# Tuning a nanobody against a VRR-NUC domain protein

The target is a VRR-NUC domain-containing protein from Gammaproteobacteria, possibly one domain of it. The binder is a nanobody.

Target sequence: MNFKEYIERKVPFRPAISQVCTVALQAPIKVPRRIRKKIAGDRVETTIEVALKQFTASLFFESVDEALEWRSPLKAEPNYNRSSQKALLGDPTTRPKRFGSAIQPFWPRPSSLAPDLVVVEYRQEPFEIENVFAAVEIKFPGDWVKQTQINDYARLMRPKTGANREKIGREKVALLRVPEDCTGSETDNRRPPTSKGAKSRR

Starting binder: QVQLQESGGGLVQAGGSLRLSCAASGSISSDIMMGWYRQAPGKQRELVAVILSKRINYADSVKGRFTISRDNAKNTVYLQMDSLRPEDTAVYYCNALTDGSLFPSYWGQGTQVTVSS

In silico complex, binder last:
Amino acid sequence: MNFKEYIERKVPFRPAISQVCTVALQAPIKVPRRIRKKIAGDRVETTIEVALKQFTASLFFESVDEALEWRSPLKAEPNYNRSSQKALLGDPTTRPKRFGSAIQPFWPRPSSLAPDLVVVEYRQEPFEIENVFAAVEIKFPGDWVKQTQINDYARLMRPKTGANREKIGREKVALLRVPEDCTGSETDNRRPPTSKGAKSRR
Amino acid sequence: QVQLQESGGGLVQAGGSLRLSCAASGSISSDIMMGWYRQAPGKQRELVAVILSKRINYADSVKGRFTISRDNAKNTVYLQMDSLRPEDTAVYYCNALTDGSLFPSYWGQGTQVTVSS
């Protein structure tokens, strides 16, 4: 099964996710950074712009969530305790508690884990593991996929009990490559993307 | 349903200015993500500018020259284009990502902008 087919079946809301990721790819927030580099043997101080693509995507997902009074099914960088699998909730209880800027990120503890994006099953419920439909790792050009990160997300997403808990955990993890997996935004369509039969969430 | 109607395109000389308008019909909240995209002949559609609530982002190629703004009372988004270059020649499309069970994305029909040297 190719990765595009996997994403199509596992990640709902593809038009919205694709559009936010396209904004992050094509119009990222940039910060200046002074560096010294060698050019023709000379040291030259120069200022470069560093594009913060994941931070840009997360800010737009959070802005959508805020506009929906924190009832978006798309949760930016929600944080979970690895051991207890409990969500670290803000106020209101459907908001990720520790989302912050990439310049001053929430300092991760070894005991916690935050997927790039979580898709919840029920918008009106907190994003505890039982309500997670998918944990999505977003990769922009030049980003590397670490298998240990994918394995950690799969372990986080396991049901607490059950014979198939490992399989269920792995099946909740999705990898979305930008722009390759942004199907609702990349094909040559000058007309509106066709809505799909994604089912309503309660 | 949301329908988007662009206007304000046309022919302009390099260095000139144009203002595009995109009126949204239907019921949308003031916090809908709206944006401008463009497509030049033989190229893929690319983002120009996006506005969502208090956040505004621009593509590098237009930053400092183009300004996106929104009039919530009129459900209208604008693109002020200054210091136009021949490379800005394209069909410009308005887009809205709206609230709904599927987060539908709506596109206008596009307006042609042609910048002559």

The site centers on two largely hydrophobic helical stretches of the target, P15 to Q26 and L59 to L68, bordered by residues including F13, A27, K30, P73 and R123. Numbering is sequential along each chain, not by an antibody scheme.

All structures and binding changes here are computed predictions, not observations. Each round mutates the reference, the best binder so far, and is compared with it.

## Round 1: V50I/L52F

In CDR2, V50 rests on target V23 and F60, and L52 on target F60 and S63. How does V50I/L52F alter the interaction?

Prediction: It is greatly diminished. Both new residues keep the same partners, but binder L97 loses target A16. The larger side chains may crowd a snug fit around target F60.

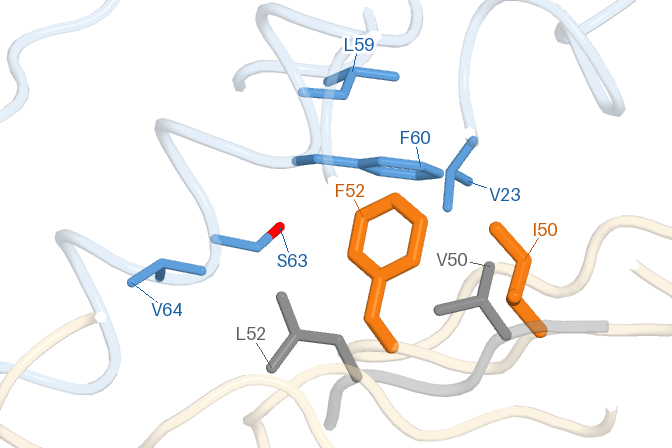
V50I/L52F beside target V23, F60 and S63, with old side chains gray, new ones orange and target residues blue. These views use one predicted model apiece and draw its polar contacts as dashes; only those that persist from model to model count as bonds in the text.

## Round 2: D99Y/S105T

In CDR3, D99 lies against target L68, and S105 hydrogen-bonds to target Q19. After D99Y/S105T, does the binder bind more or less avidly?

Prediction: More avidly, it seems, and this becomes the reference. Y99 stays on target L68 and T105 settles against target P15, while binder F103 loses target L74. An aromatic ring and an added methyl plausibly suit these nonpolar neighbors, though either mutation could be responsible.

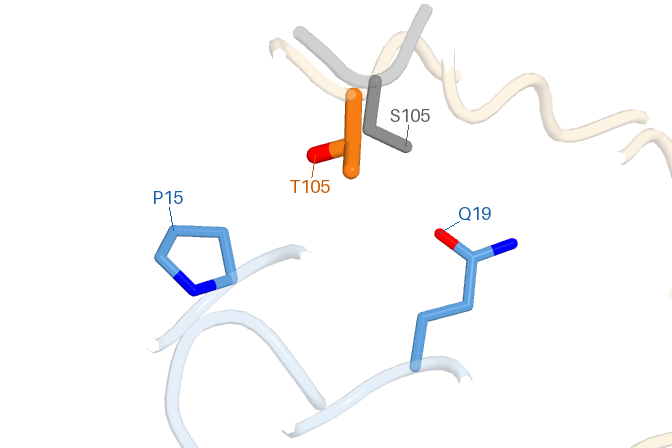
S105T with target P15 and Q19.

## Round 3: Y58T/L102V

Y58 in CDR2 only grazes target A27, as L102 in CDR3 does target F13 and R123. Where does Y58T/L102V stand relative to the reference?

Prediction: Behind it. Both replacements remain peripheral, and the backbone of binder G100 gains a hydrogen bond to target R123. These contacts do not explain the decline.

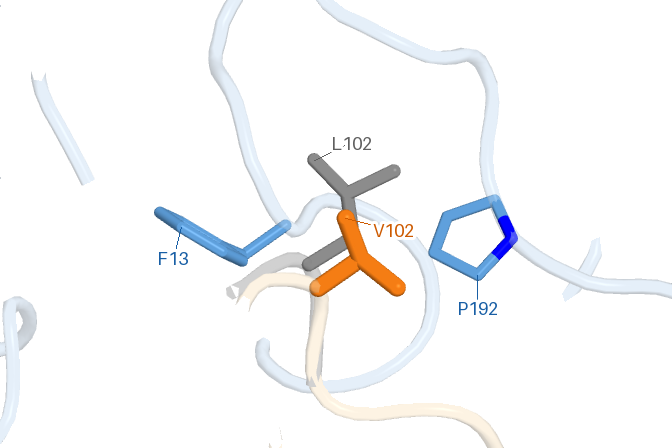
L102V with target F13 and P192.

## Round 4: R55G/S101N

R55 in CDR2 lies across target L59 and F60 and hydrogen-bonds to target S63. The backbone of S101 in CDR3 bonds to target R123. Is binding lower or higher after R55G/S101N?

Prediction: Much lower. G55 has no lasting contact, and binder M33 loses target F60. N101 adds a bond to target R123 and touches target S200, while binder K54 reaches target S63 and forms a salt bridge with target E66. These gains apparently cannot replace the lost cover over target F60.

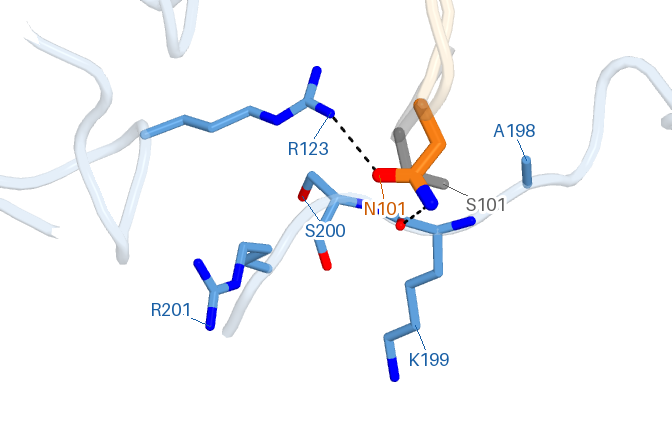
S101N with target R123 and S200.

## Round 5: L102F/F103K

L102 sits at the rim, while its CDR3 neighbor F103 nestles among target A16, V64, L68 and P73. What does L102F/F103K do to the interaction?

Prediction: It is sharply diminished. The binder shifts, F102 finds no steady partner, and K103 merely brushes target N189. Binder Y99 moves onto target A16, S72 and L74, and the bond from S101 to target R123 disappears. Lysine's charge probably cannot occupy the hydrophobic hollow that held the ring.

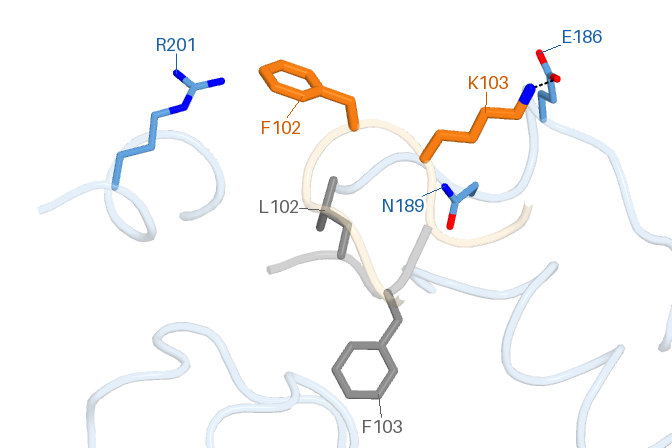
L102F/F103K near target E186, N189 and R201, with the old binder superimposed on the new pose.

## Round 6: Y99R/S101T

Y99 leans on target L68, and S101 bonds through its backbone to target R123. Does Y99R/S101T bind more or less avidly?

Prediction: Less avidly, it seems. Both contacts survive, and binder F103 regains target L74. Arginine, like the original aspartate, may be a poorer partner for leucine than tyrosine is, though T101 could contribute.

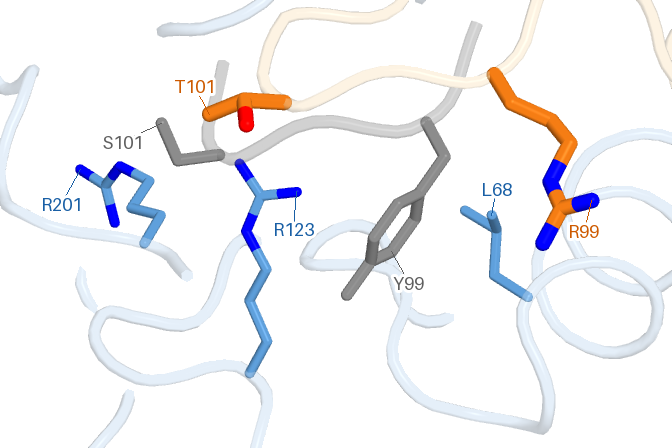
Y99R/S101T with target L68 and R123.

## Round 7: G100E/S101R

G100 in CDR3 skims target R123, to which the S101 backbone bonds. Where does G100E/S101R stand against the reference?

Prediction: Ahead, so both mutations are carried forward. E100 has no steady contact, and R101 keeps the backbone bond while placing its positive charge near that of target R123. The contacts offer no explanation for the gain.

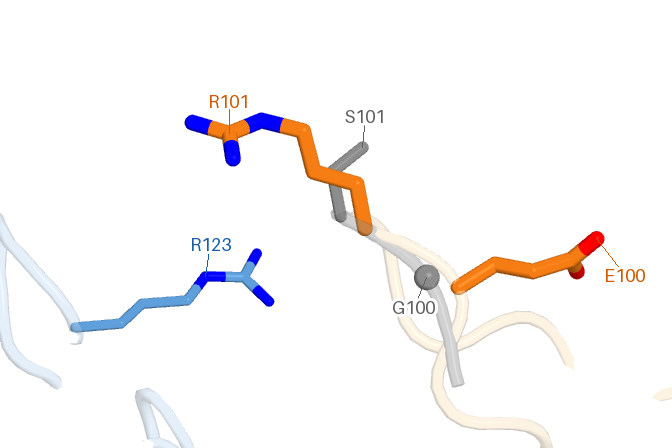
G100E/S101R with target R123.

## Round 8: R101E/L102D

R101 bonds to target R123 despite their like charges, and L102 brushes target F13. Is binding lower or higher after R101E/L102D?

Prediction: Neither; it is essentially the same, and the reference stays. E101 retains the backbone bond and D102 touches target R191. Acidic side chains might seem ideal among these arginines, but this pair brings no net benefit.

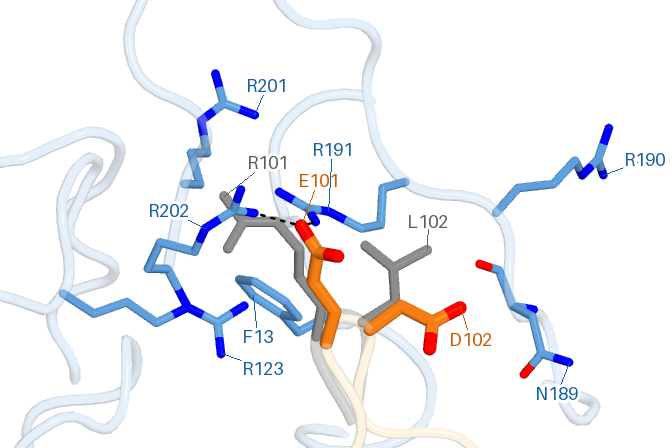
R101E/L102D with target F13, R123 and R191.

## Round 9: V50Y/A59Q

V50 sits on target V23 and F60, while A59 in CDR2 lightly touches target Q26 and A27. How does V50Y/A59Q change the interaction?

Prediction: It is greatly diminished, and no reliable pose emerges from which to read contacts. Together with round 1, this suggests that position 50 has little room for anything beyond valine.

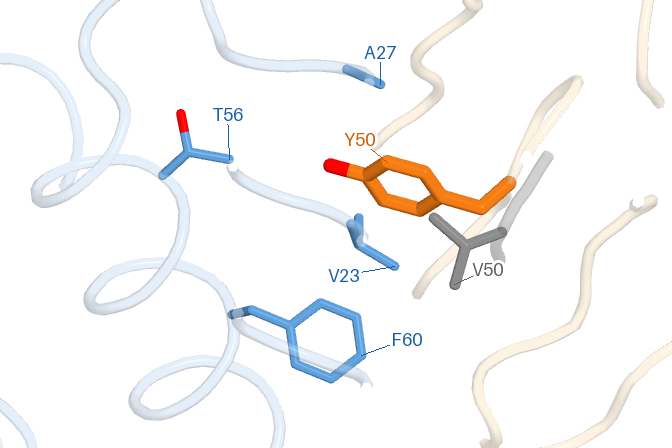
V50Y with target V23, A27 and F60.

## Round 10: D31T/Y58D

D31 in CDR1 grazes target A67, and Y58 grazes target A27. After D31T/Y58D, is binding more or less avid?

Prediction: Far less avid, it seems. T31 has no steady contact and D58 stays marginal. Binder I32 gains target V64, but Y99 loses target V64 and A67, which it reaches in the reference. Both Y58 replacements accompany declines, so this tyrosine may support the binder's own shape.

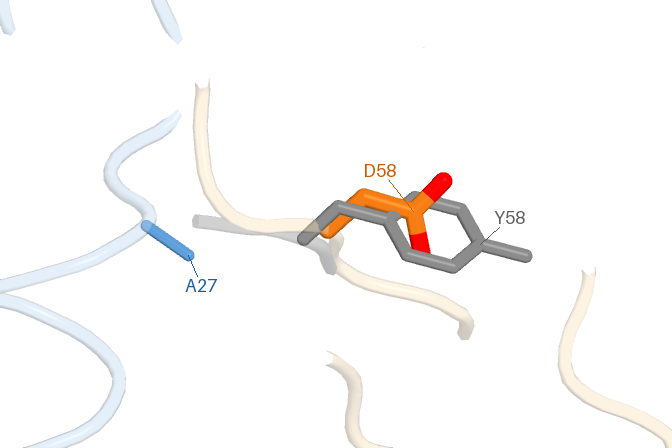
Y58D with target A27.

## Round 11: N57D/L102V

N57 in CDR2 hydrogen-bonds to the backbone of target A27 and lies against target F60. L102 brushes target F13. Where does N57D/L102V stand?

Prediction: Far behind the reference, with no dependable pose. Aspartate lacks the amide's hydrogen-bond donor and would put a charge beside target F60, a likely cause. However, L102V also appears in round 3's decline and may share the blame.

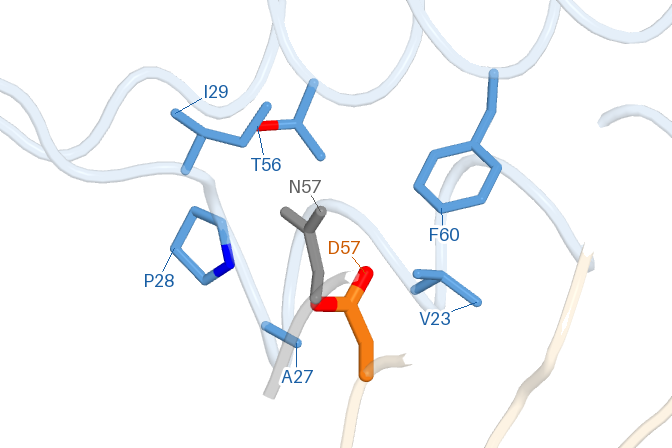
N57D with target A27, P28 and F60.

## Round 12: R55W/F103M

R55 contacts target L59, F60 and S63, and F103 contacts target F13, A16, V64, L68 and P73. Is binding lower or higher after R55W/F103M?

Prediction: Much lower, and the binder's placement becomes uncertain. Flexible methionine may fill the hollow less well than a flat ring, while tryptophan may not reproduce arginine's bond to target S63.

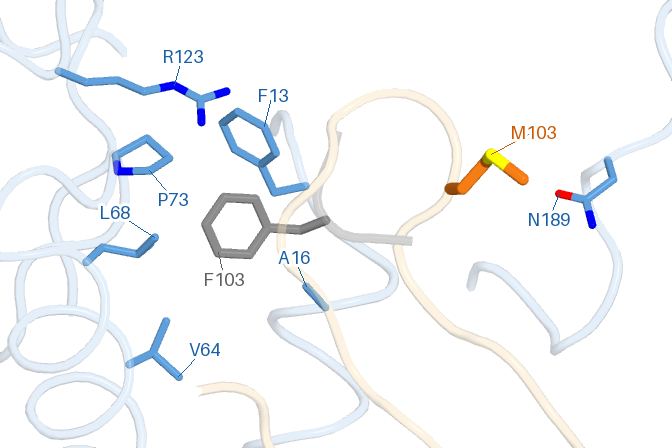
F103M, overlaid on the earlier pose, with target F13, A16, V64, L68 and P73.

## Round 13: L52G/R101D

L52 covers target F60 and S63, and the R101 backbone bonds to target R123. How does L52G/R101D affect the interaction?

Prediction: It is severely diminished. The pose moves and neither new residue holds a contact. Binder K54 pairs with target E66, but R55 loses its bond to target S63 and Y99 leaves target A67. Since an acid at 101 is tolerated in round 8, removing the leucine side chain is the likelier cause.

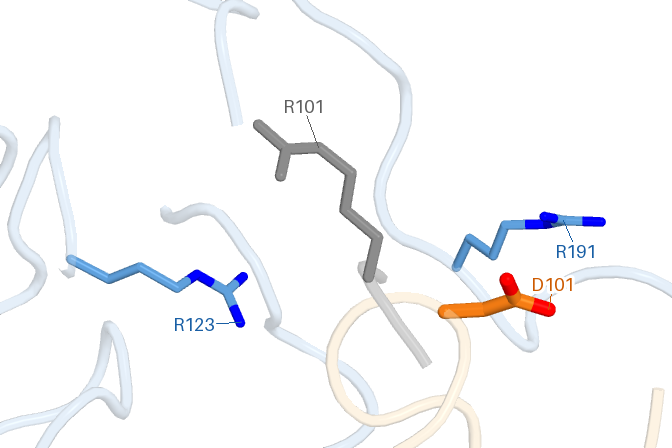
R101D with target R123 and R191.

## Round 14: R101G/P104S

R101 bonds to target R123, while P104 in CDR3 has no regular target partner. Does R101G/P104S bind more or less avidly?

Prediction: Less avidly, it seems. G101 only skims target R123, and S104 remains out of contact. Adding glycine and removing proline could both loosen the loop around F103.

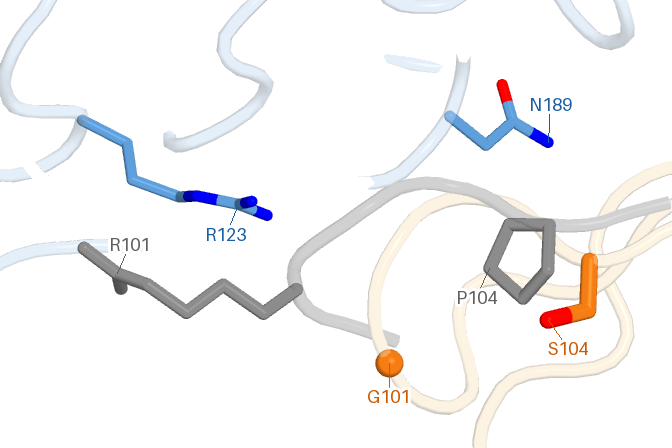
R101G/P104S with target R123 and N189.

## Round 15: R55W/A59M

R55 spans target L59, F60 and S63, and binder A59 lightly touches target Q26 and A27. Where does R55W/A59M stand?

Prediction: Behind the reference. W55 keeps only target L59, M59 grazes target Q26, and binder N57 loses target F60. Arginine's long stem and polar tip seem to fit better here. The decline is milder than in round 12, which points to a cost from F103M there.

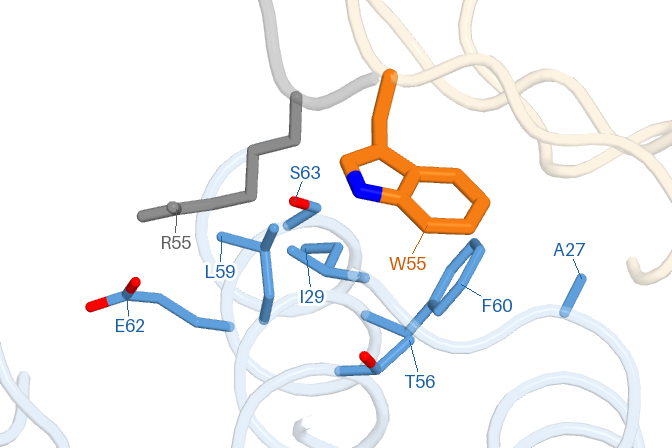
R55W with target L59, F60 and S63.

## Round 16: N95K/Y99G

N95 in CDR3 hydrogen-bonds to target Q19, and Y99 spreads over target V64, A67 and L68. Is binding lower or higher after N95K/Y99G?

Prediction: Much lower. K95 touches target Q19 without bonding, binder Y37 loses its own bond to that glutamine, and G99 hardly reaches target L68. The lost polar bonds and lost packing probably both matter.

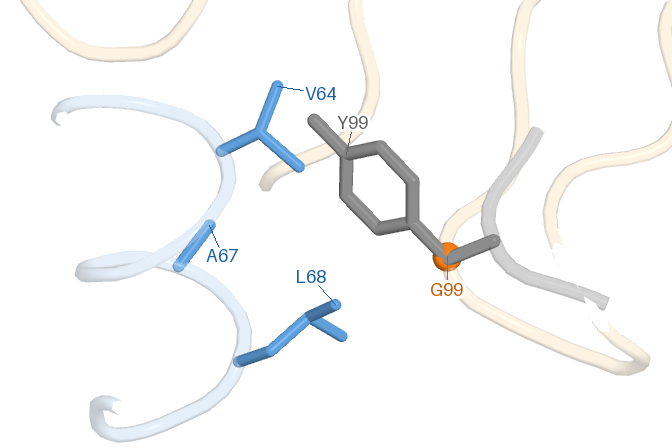
Y99G with target V64, A67 and L68.

## Round 17: N57Q/L102G

N57 bonds to the target A27 backbone and lies against target F60, while L102 brushes target F13. How does N57Q/L102G alter the interaction?

Prediction: It is enhanced, and this becomes the reference. Q57 keeps both contacts and G102 stays marginal, while binder R101 loses both its bond to target R123 and the close approach of their like charges. The longer amide may fit better, or glycine may relax CDR3; the pair cannot be separated.

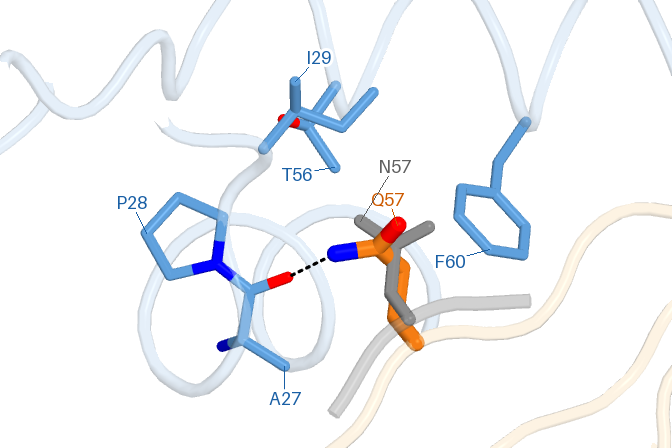
N57Q with target A27, P28 and F60.

## What this target wants

The best design carries N57Q/D99Y/G100E/S101R/L102G/S105T. It is predicted to bind far better than the start, with a confidently modelled interface.

Final binder: QVQLQESGGGLVQAGGSLRLSCAASGSISSDIMMGWYRQAPGKQRELVAVILSKRIQYADSVKGRFTISRDNAKNTVYLQMDSLRPEDTAVYYCNALTYERGFPTYWGQGTQVTVSS

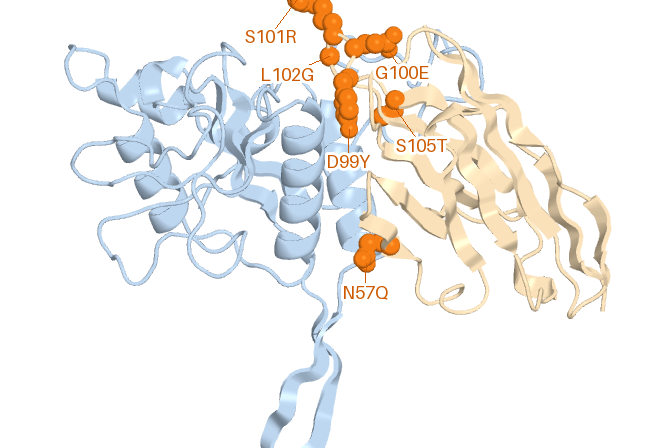
The final complex, with the target pale blue, the binder pale orange and side chains that differ from the start as orange spheres.

Because mutations come in pairs, individual preferences are inferences. The predictions favor close packing around target F60, supplied by binder M33, a compact V50, a medium-sized L52, the stem of R55 and a neutral amide at 57. R55 and Q57 also bond to target S63 and the A27 backbone.

In CDR3, they favor two aromatic rings: F103 in the hollow lined by target F13, A16, L68 and P73, and Y99 across target V64, A67 and L68. Binder L97 and T105 add packing on target A16 and P15. Target Q19 takes hydrogen bonds from binder Y37 and N95. Framework L47 on target V23 and Q26, and the salt bridge from D60 to target K30, persist but go untested.

The predictions disfavor extra bulk at binder position 50, glycine at 52, 55 or 99, charge at 57, 95, 99 or 103, and replacing Y58, R55 or F103. Positions 100 to 102 accept more varied chemistry, and pairing charges with target R123 shows no clear predicted advantage.